# Antibody Fv variants against a Microcystis Nif11 domain-containing protein

Target, the Nif11 domain-containing protein (possibly a single domain of it): MSIEAVRRFNEIAESDLDIQSRLEATTGVRSLIALTVGVASEIGFSFTADDLEQYYAQESRKVPDVSLRNVMFLTRSSNAIESEPKVCDRLPYLAREICLRLGY

Starting Fv: VH: EVQLVQSGAEVKKPGESLKISCKGSGYNFTRSNIGWVRQMPGKGLEWMGIIYPYNSGTRYSPSFQGQVTISADKSISTAYLQWSSLKASDTAMYYCARGFGRPTKGRGRIYWGQGTLVTVSS VL: QSVLTQPPSVSGAPGQRVTISCTGSSSNIGGDYGVHWYQQLPGTAPKLLIYGDDNRPSGVPDRFSGSKSGTSASLAITGLQSEDEADYYCQSYDLSLRAYVFGGGTKLTVL

Structure prediction before any mutation:
Amino acid sequence: MSIEAVRRFNEIAESDLDIQSRLEATTGVRSLIALTVGVASEIGFSFTADDLEQYYAQESRKVPDVSLRNVMFLTRSSNAIESEPKVCDRLPYLAREICLRLGY
Amino acid sequence: EVQLVQSGAEVKKPGESLKISCKGSGYNFTRSNIGWVRQMPGKGLEWMGIIYPYNSGTRYSPSFQGQVTISADKSISTAYLQWSSLKASDTAMYYCARGFGRPTKGRGRIYWGQGTLVTVSS
Amino acid sequence: QSVLTQPPSVSGAPGQRVTISCTGSSSNIGGDYGVHWYQQLPGTAPKLLIYGDDNRPSGVPDRFSGSKSGTSASLAITGLQSEDEADYYCQSYDLSLRAYVFGGGTKLTVL
């Protein structure tokens, strides 16, 4: 029920290959977020989809290339997206999985 | 220009060991998984296992657990599939695939290697 | 037996529409797990055709489309061409097995 719960779950997910496989199998940002909330609940973490979205916003502000991309979200093209630099690589695991589904 | 280049075809006898390779290029090797897939002659695709090169974490299909070893050497951007003792039933085409099971565009897009034919006969 | 069930073969004439089904369960397709489709031309490696149920990567013609409903998925091919003759595989993730799973494959014949 807080961004701090998301951060603690992220630490678990970064080292748990079973959790990683389950999350990585989702295709859209919405399904990833919903599944993350569900998987976290299974192991005792309580946070909402909104908490996870706020976590992403907070983490992406720490990475200037990602932050600029988020501001210009509607101007990207599919061709440019496929050639984008590695902007998501510097994000923590959960934020990186969200970033990759937003067109990087 | 993501490329996965697999080692050449192998002809082996039962009981021999084998290690085949999959070298990735054109992307950050450590940032994407490599899956291994078996295709027996005239049959469909079977997932064998997956490796996450950044920490060498592996997961195996229940059908292949204990049957093969998956590994990687990230310093040369290469993943491996290895048998300690081959059986005739191991005769198949073996594929590696980057970003296996991941639906992401660009760097995360699923790309397949060309395959390595392994023939095991007595 | 494959966890995901596909018809062994389908056929159609040039210009027609064909569909290939992929039937799973609540532990895979019926969960929040995406369905991917691969085309395998004779003698070649599989190629990604559709990812995440209905997304088409760049370079794949728009006559290929995917859909998902309940525990099943479908690949549709319109304007069928002779070059579409291939094997087609669906793939998802299964939570009960903690494994990636493929369909048994469907051979498409263009008449």

The site is mostly helical. It spans target Glu14 to Leu35, including the charged Asp18, Arg22 and Glu24, and extends to Glu42 and a second patch between Glu82 and Tyr104. Binder residues carry H: for the heavy chain or L: for the light chain, and target residues have no prefix. Numbering is sequential along each chain.

Every structure here is predicted, and every statement about binding is computed from those structures rather than measured. Each variant is made from, and compared with, the parent sequence, meaning the best design so far.

## Variant 1

H:N33S, H:P103I and H:R109K come together. In the parent, H:Asn33 grazes Glu24, H:Pro103 rests on Thr26 and Thr27, and H:Arg109 has no consistent partner.

Predicted binding is weaker, so the starting sequence stays. The variant has no reliably modelled placement, leaving no contacts to explain the loss.

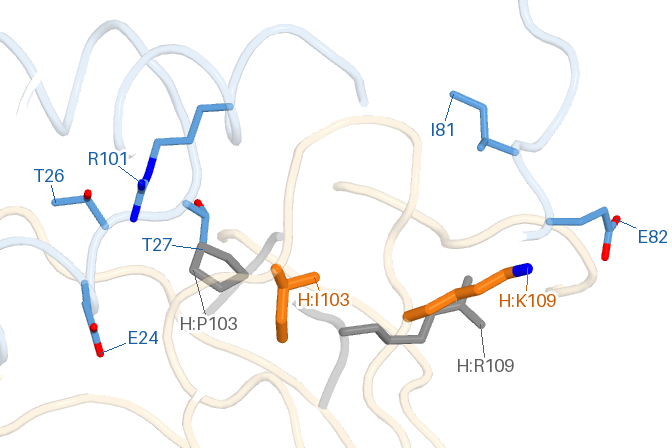
H:P103I and H:R109K near Thr26, Thr27 and Glu82, with old side chains gray, new ones orange and target residues blue. Each close-up shows one of several predicted models, with close polar atoms joined by dashes; only those that persist from model to model count as bonds in the text.

## Variant 2

H:R31Q and H:N33K alter CDR-H1. H:Arg31 forms a salt bridge with Asp89 but sits near the like-charged Arg96, while H:Asn33 only brushes Glu24.

Predicted binding is much stronger, and this becomes the parent sequence. H:Lys33 lies against Leu17 and Gln20, hydrogen-bonds to Gln20 and forms a salt bridge with Glu24. H:Gln31 makes little contact. Lysine's reach and charge probably suit this spot, though relief of repulsion from Arg96 may also contribute.

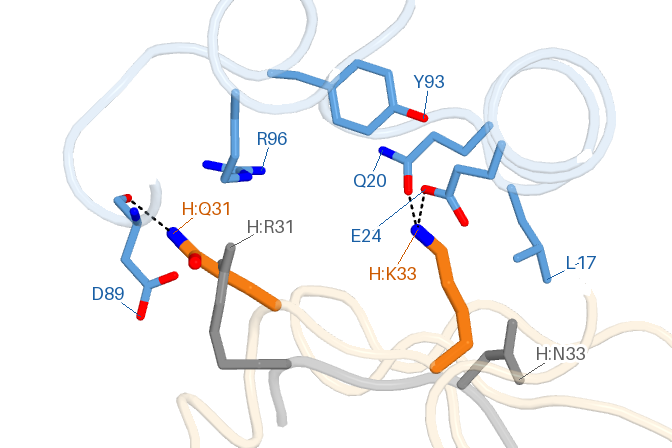
H:N33K and H:R31Q with Leu17, Gln20, Glu24, Asp89 and Arg96.

## Variant 3

H:R59V replaces a CDR-H2 arginine paired with Asp18, and L:Y93W enlarges a CDR-L3 ring lying against Ser21, Arg22 and Ala25.

The variant underperforms in silico and is dropped. H:Val59 touches Leu17 instead of Asp18, while L:Trp93 keeps the same neighbors. Lost contact with Asp18 or the bulkier ring could be responsible.

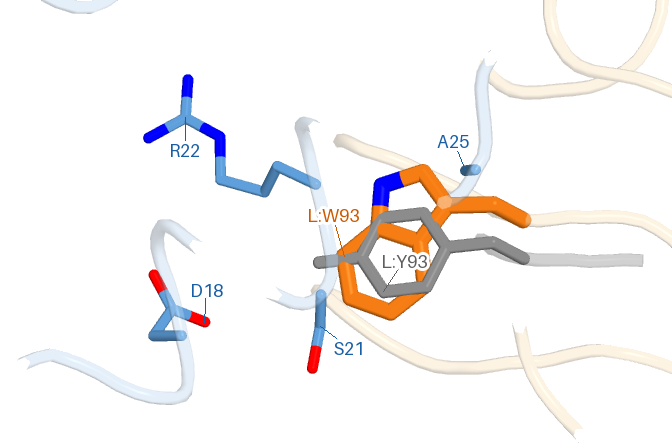
L:Y93W beside Ser21, Arg22 and Ala25.

## Variant 4

The changes are H:R59M, H:P103Y and L:D32Y. H:Arg59 pairs with Asp18, and H:Pro103 in CDR-H3 covers Ala25 through Thr27. L:Asp32 in CDR-L1 skims that stretch and Ser31.

Together they are predicted to boost binding, and all are kept. H:Met59 lies along Leu17, Asp18 and Ser21. H:Tyr103 touches Ala25 and makes a backbone-to-backbone hydrogen bond with Glu24, while L:Tyr32 covers Ser31, Ala34 and Leu35. Better nonpolar coverage of the helices is a plausible reason, but no change can be credited alone.

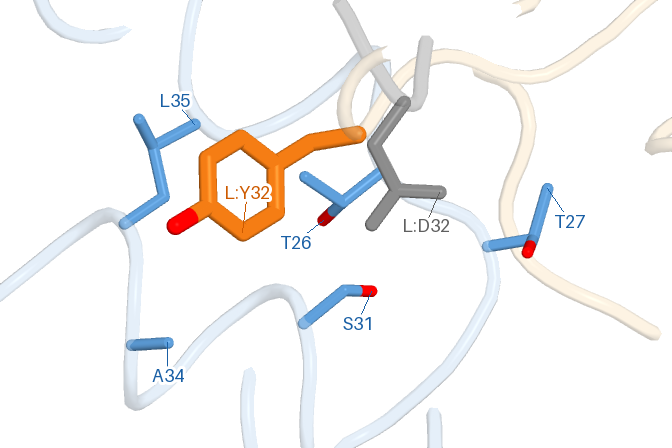
L:D32Y with Ser31, Ala34 and Leu35.

## Variant 5

H:N55H replaces a CDR-H2 asparagine hydrogen-bonded to the Ser15 backbone, and H:T104N a CDR-H3 threonine resting on Arg101.

Predicted binding is reduced, and the parent stands. H:His55 touches Ser15 without the hydrogen bond, and H:Asn104 finds no lasting contact. Either loss may matter.

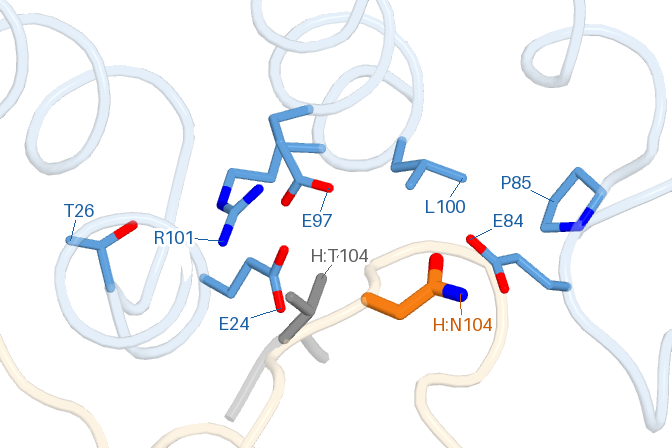
H:T104N near Glu97, Leu100 and Arg101.

## Variant 6

H:K33S is paired with H:G106M. H:Lys33 engages Leu17, Gln20 and Glu24, whereas H:Gly106 in CDR-H3 just reaches target Tyr104.

Predicted binding is far weaker, and neither change is kept. The Fv shifts on the target, H:Ser33 loses the lysine's contacts, and H:Met106 meets Arg69, Pro85 and Gly103. Serine probably removes an anchor, and methionine may also displace the loop.

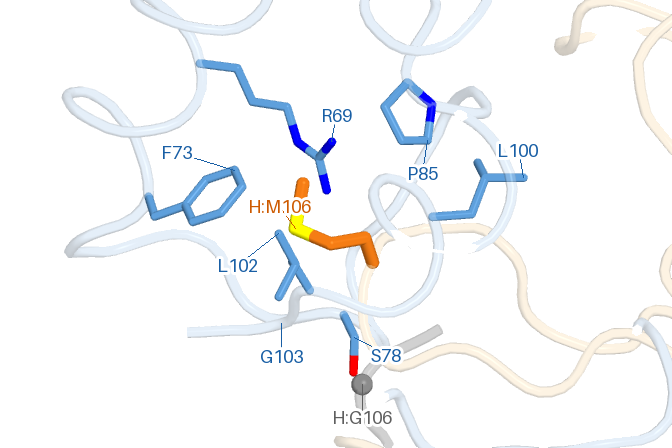
H:G106M with Arg69, Pro85 and Gly103, the old binder overlaid on the new pose.

## Variant 7

H:Y52N in CDR-H2 and H:R107F in CDR-H3 replace residues that touch Leu17 and Leu100, respectively.

Predicted binding is essentially unchanged, so the parent remains. H:Asn52 hydrogen-bonds to Gln20, and H:Phe107 spreads over Glu84, Pro85 and Leu100, but H:Asn55 loses its bond to Ser15. Gains and losses may cancel.

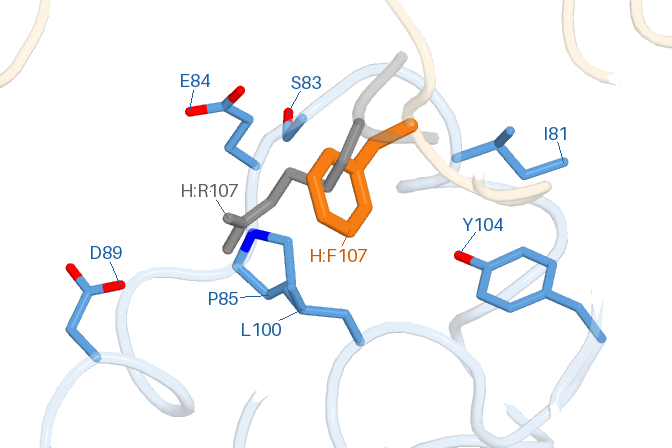
H:R107F among Glu84, Pro85, Asp89 and Leu100.

## Variant 8

H:G106A adds a methyl group near target Tyr104. L:R98F replaces a CDR-L3 arginine that pairs with Asp18 and lies against the like-charged Arg22.

The pair is predicted to diminish binding sharply and is discarded. H:Ala106 contacts Pro85, Leu100 and Tyr104, while L:Phe98 hardly reaches Arg22. Losing the Asp18 salt bridge is a likely cost, although the heavy-chain loop may also need glycine's flexibility.

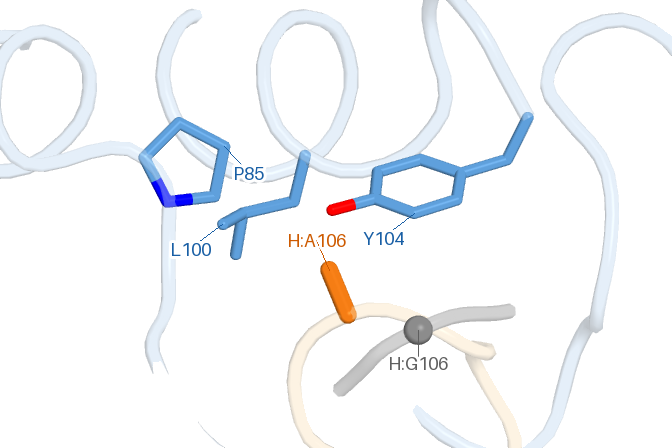
H:G106A with target Pro85, Leu100 and Tyr104.

## Variant 9

L:G52K adds a CDR-L2 side chain where glycine grazes Thr27. L:Y93F removes the hydroxyl from the ring on Arg22 and Ala25.

This variant underperforms the parent in silico and is set aside. L:Lys52 reaches Thr27 and L:Phe93 adds Ser21, but the backbone hydrogen bonds from H:Tyr103 to Glu24 and L:Gly34 to Ala25 disappear. The extra packing apparently fails to replace them.

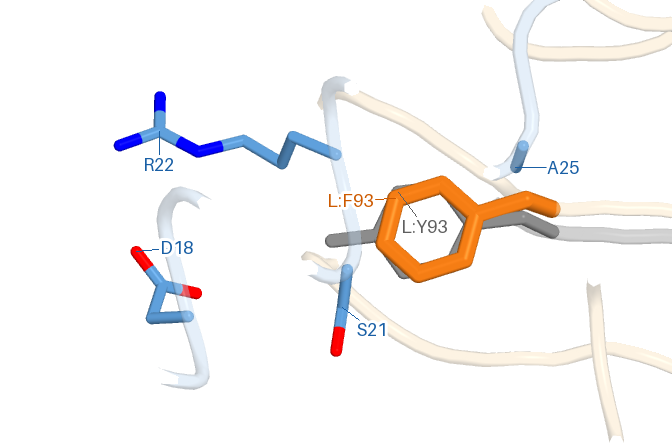
L:Y93F next to Ser21, Arg22 and Ala25.

## Variant 10

H:G57L and H:T58S change CDR-H2 residues at the edge of Leu17, and H:G106E changes the glycine by target Tyr104.

Predicted binding is weaker, and the parent is retained. H:Leu57 contacts Ser15 and Leu17, H:Ser58 stays peripheral, and H:Glu106 meets Pro85. H:Asn55 loses its Ser15 bond and L:Tyr33 leaves Leu35, so filling either glycine position may disturb the fit.

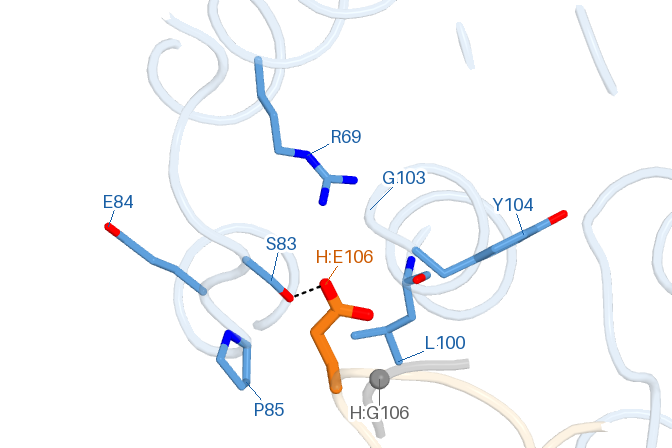
H:G106E near target Glu84, Pro85 and Tyr104.

## Variant 11

H:Y52N now appears alone, removing the ring that rests on Leu17.

Predicted binding is about the same, and the change is not adopted. H:Asn52 again bonds to Gln20 while H:Asn55 releases Ser15, suggesting an even trade.

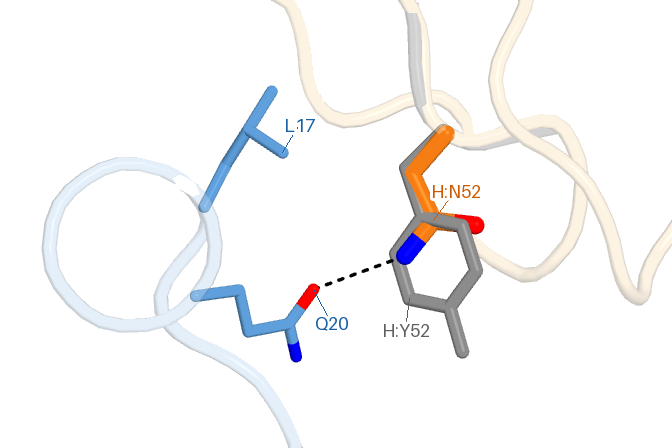
H:Y52N with Leu17 and Gln20, the old binder overlaid on the new pose.

## Variant 12

H:T104F puts an aromatic ring in place of the threonine against Arg101.

The change is predicted to diminish binding, so threonine stays. H:Phe104 contacts Leu100 instead, and H:Tyr103 moves from Ala25 to Thr27, as in variant 5. Both replacements lose this position's Arg101 contact, suggesting that threonine's compact, branched shape helps seat the loop.

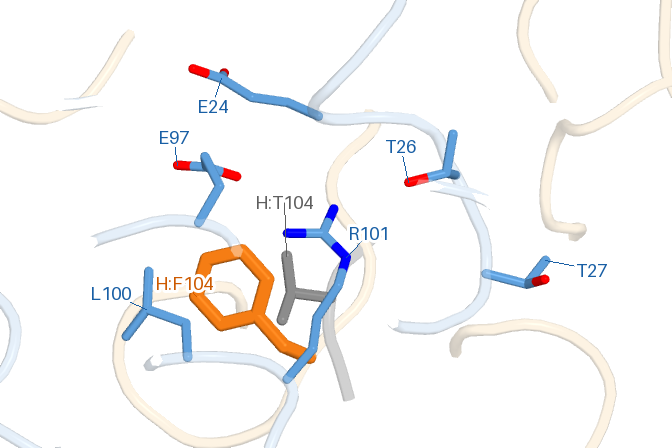
H:T104F with Thr27, Leu100 and Arg101.

## Variant 13

L:L95D introduces an acid into CDR-L3, where leucine leans on Arg22.

Predicted binding is improved, making this the parent sequence. L:Asp95 forms a salt bridge with Arg22. Elsewhere, H:Arg98 pairs with Glu84 and H:Asn55 loses its Ser15 bond. This isolated gain probably comes from matching the charge of Arg22, which also lies near the positive L:Arg98.

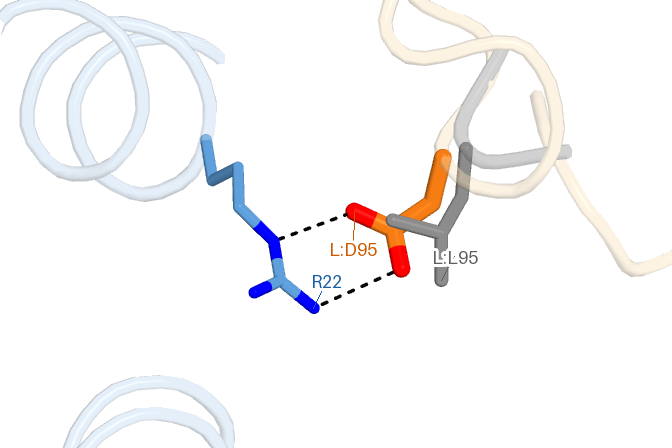
L:L95D beside Arg22.

## Variant 14

H:S56G changes a CDR-H2 residue with no regular target contact. L:Y33G removes a CDR-L1 ring touching Arg22, Ala25 and Leu35.

Predicted binding is roughly unchanged, and the parent stays. H:Gly56 remains unengaged and L:Gly33 only skims Ala25. The contacts do not clearly explain this tolerance, though the restored bond from H:Asn55 to Ser15 may compensate.

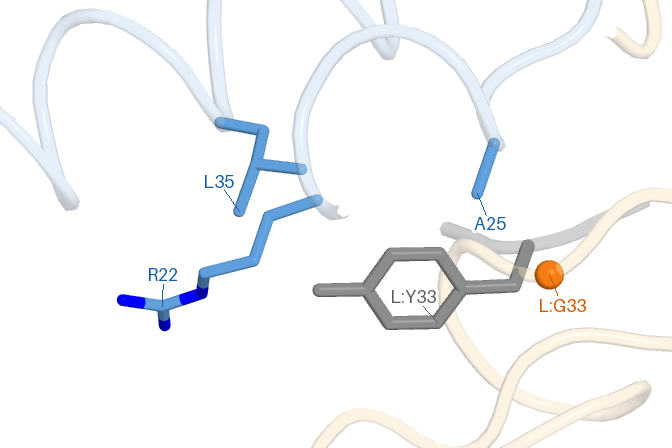
L:Y33G with Arg22, Ala25 and Leu35.

## Variant 15

H:K33V replaces the lysine on Leu17, Gln20 and Glu24. H:G106N replaces the glycine loosely bordering target Ser83 through Pro85, Leu100 and Tyr104.

The variant greatly underperforms in silico and is dropped. Neither new residue holds a target contact. As in variant 6, losing the lysine is a likely cause, but it cannot be separated from losing the glycine.

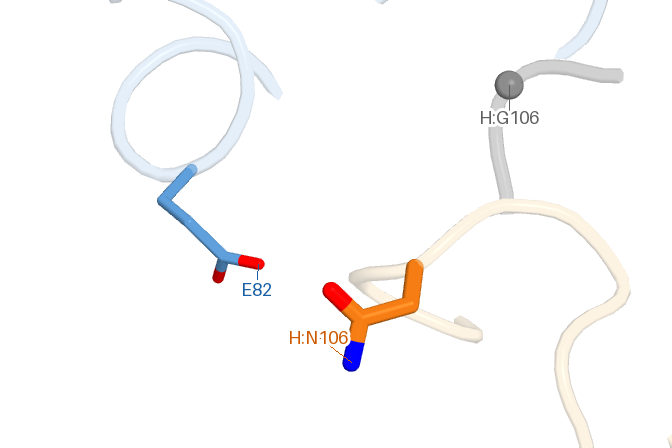
H:G106N with Glu82, the old binder overlaid on the new pose.

## Variant 16

L:Y32F takes the hydroxyl off the ring covering Ser31, Ala34 and Leu35. L:D95L returns the aspartate paired with Arg22 to leucine.

Predicted binding is greatly reduced, so the parent stands. L:Phe32 keeps the same contacts, while L:Leu95 touches Arg22 without a salt bridge. The links from H:Arg98 to Glu84 and L:Arg98 to Glu42 also break. Lost charge pairing fits variant 13, though the missing hydroxyl may add to the cost.

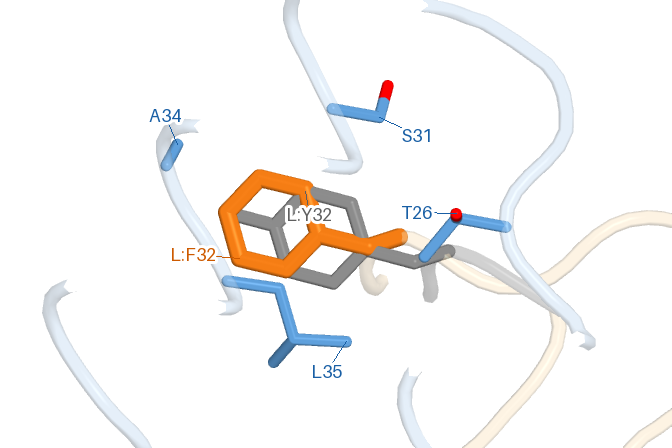
L:Y32F against Ser31, Ala34 and Leu35.

## Variant 17

H:M59R restores the starting arginine where methionine spans Leu17, Asp18 and Ser21.

Predicted binding is effectively unchanged, and methionine is retained. H:Arg59 contacts Leu17 and forms a salt bridge with Asp18. Either long side chain seems to serve, hinting that variant 4 owes more to its other changes.

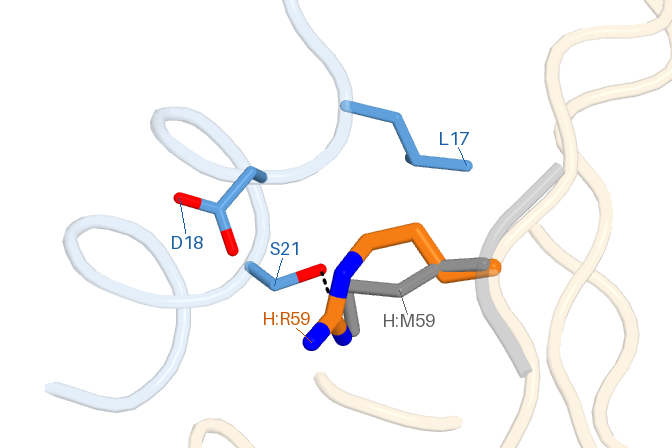
H:M59R with Leu17, Asp18 and Ser21.

## What the predictions favor

The best design is variant 13, with predicted binding far stronger than the start and a confidently modelled interface. It carries H:R31Q, H:N33K, H:R59M, H:P103Y, L:D32Y and L:L95D.

Final Fv: VH: EVQLVQSGAEVKKPGESLKISCKGSGYNFTQSKIGWVRQMPGKGLEWMGIIYPYNSGTMYSPSFQGQVTISADKSISTAYLQWSSLKASDTAMYYCARGFGRYTKGRGRIYWGQGTLVTVSS VL: QSVLTQPPSVSGAPGQRVTISCTGSSSNIGGYYGVHWYQQLPGTAPKLLIYGDDNRPSGVPDRFSGSKSGTSASLAITGLQSEDEADYYCQSYDDSLRAYVFGGGTKLTVL

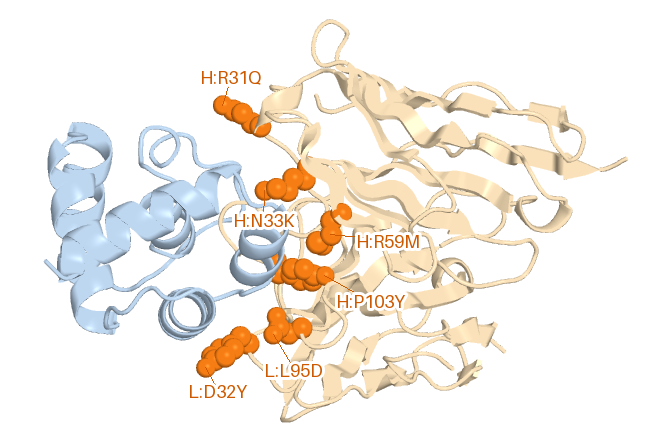
The final complex, with the target pale blue, the binder pale orange and side chains that differ from the start as orange spheres.

The predictions favor matching the charges along the target helix bearing Asp18, Arg22 and Glu24. The clearest case is an acid, L:Asp95, facing Arg22. Combined changes also support long, positive side chains: H:Lys33 for Gln20 and Glu24, and L:Arg98 for Asp18. In the model, H:Arg102 pairs with Glu24 and Glu97, and H:Arg98 with Glu84, though neither is varied.

Around these charges, the favored design has a long side chain at H:59, compact H:Thr104 against Arg101, and L:Tyr32 over Ala34 and Leu35. It also keeps backbone hydrogen bonds from H:Tyr103 to Glu24 and L:Gly34 to Ala25. H:Tyr52, H:Arg107 and L:Tyr33 appear more tolerant despite touching the target.

The predictions argue against neutralizing H:Lys33, L:Asp95 or L:Arg98, and against enlarging H:Thr104. Replacing H:Gly106 or L:Tyr93 also accompanies weaker predicted binding every time, although always alongside other changes.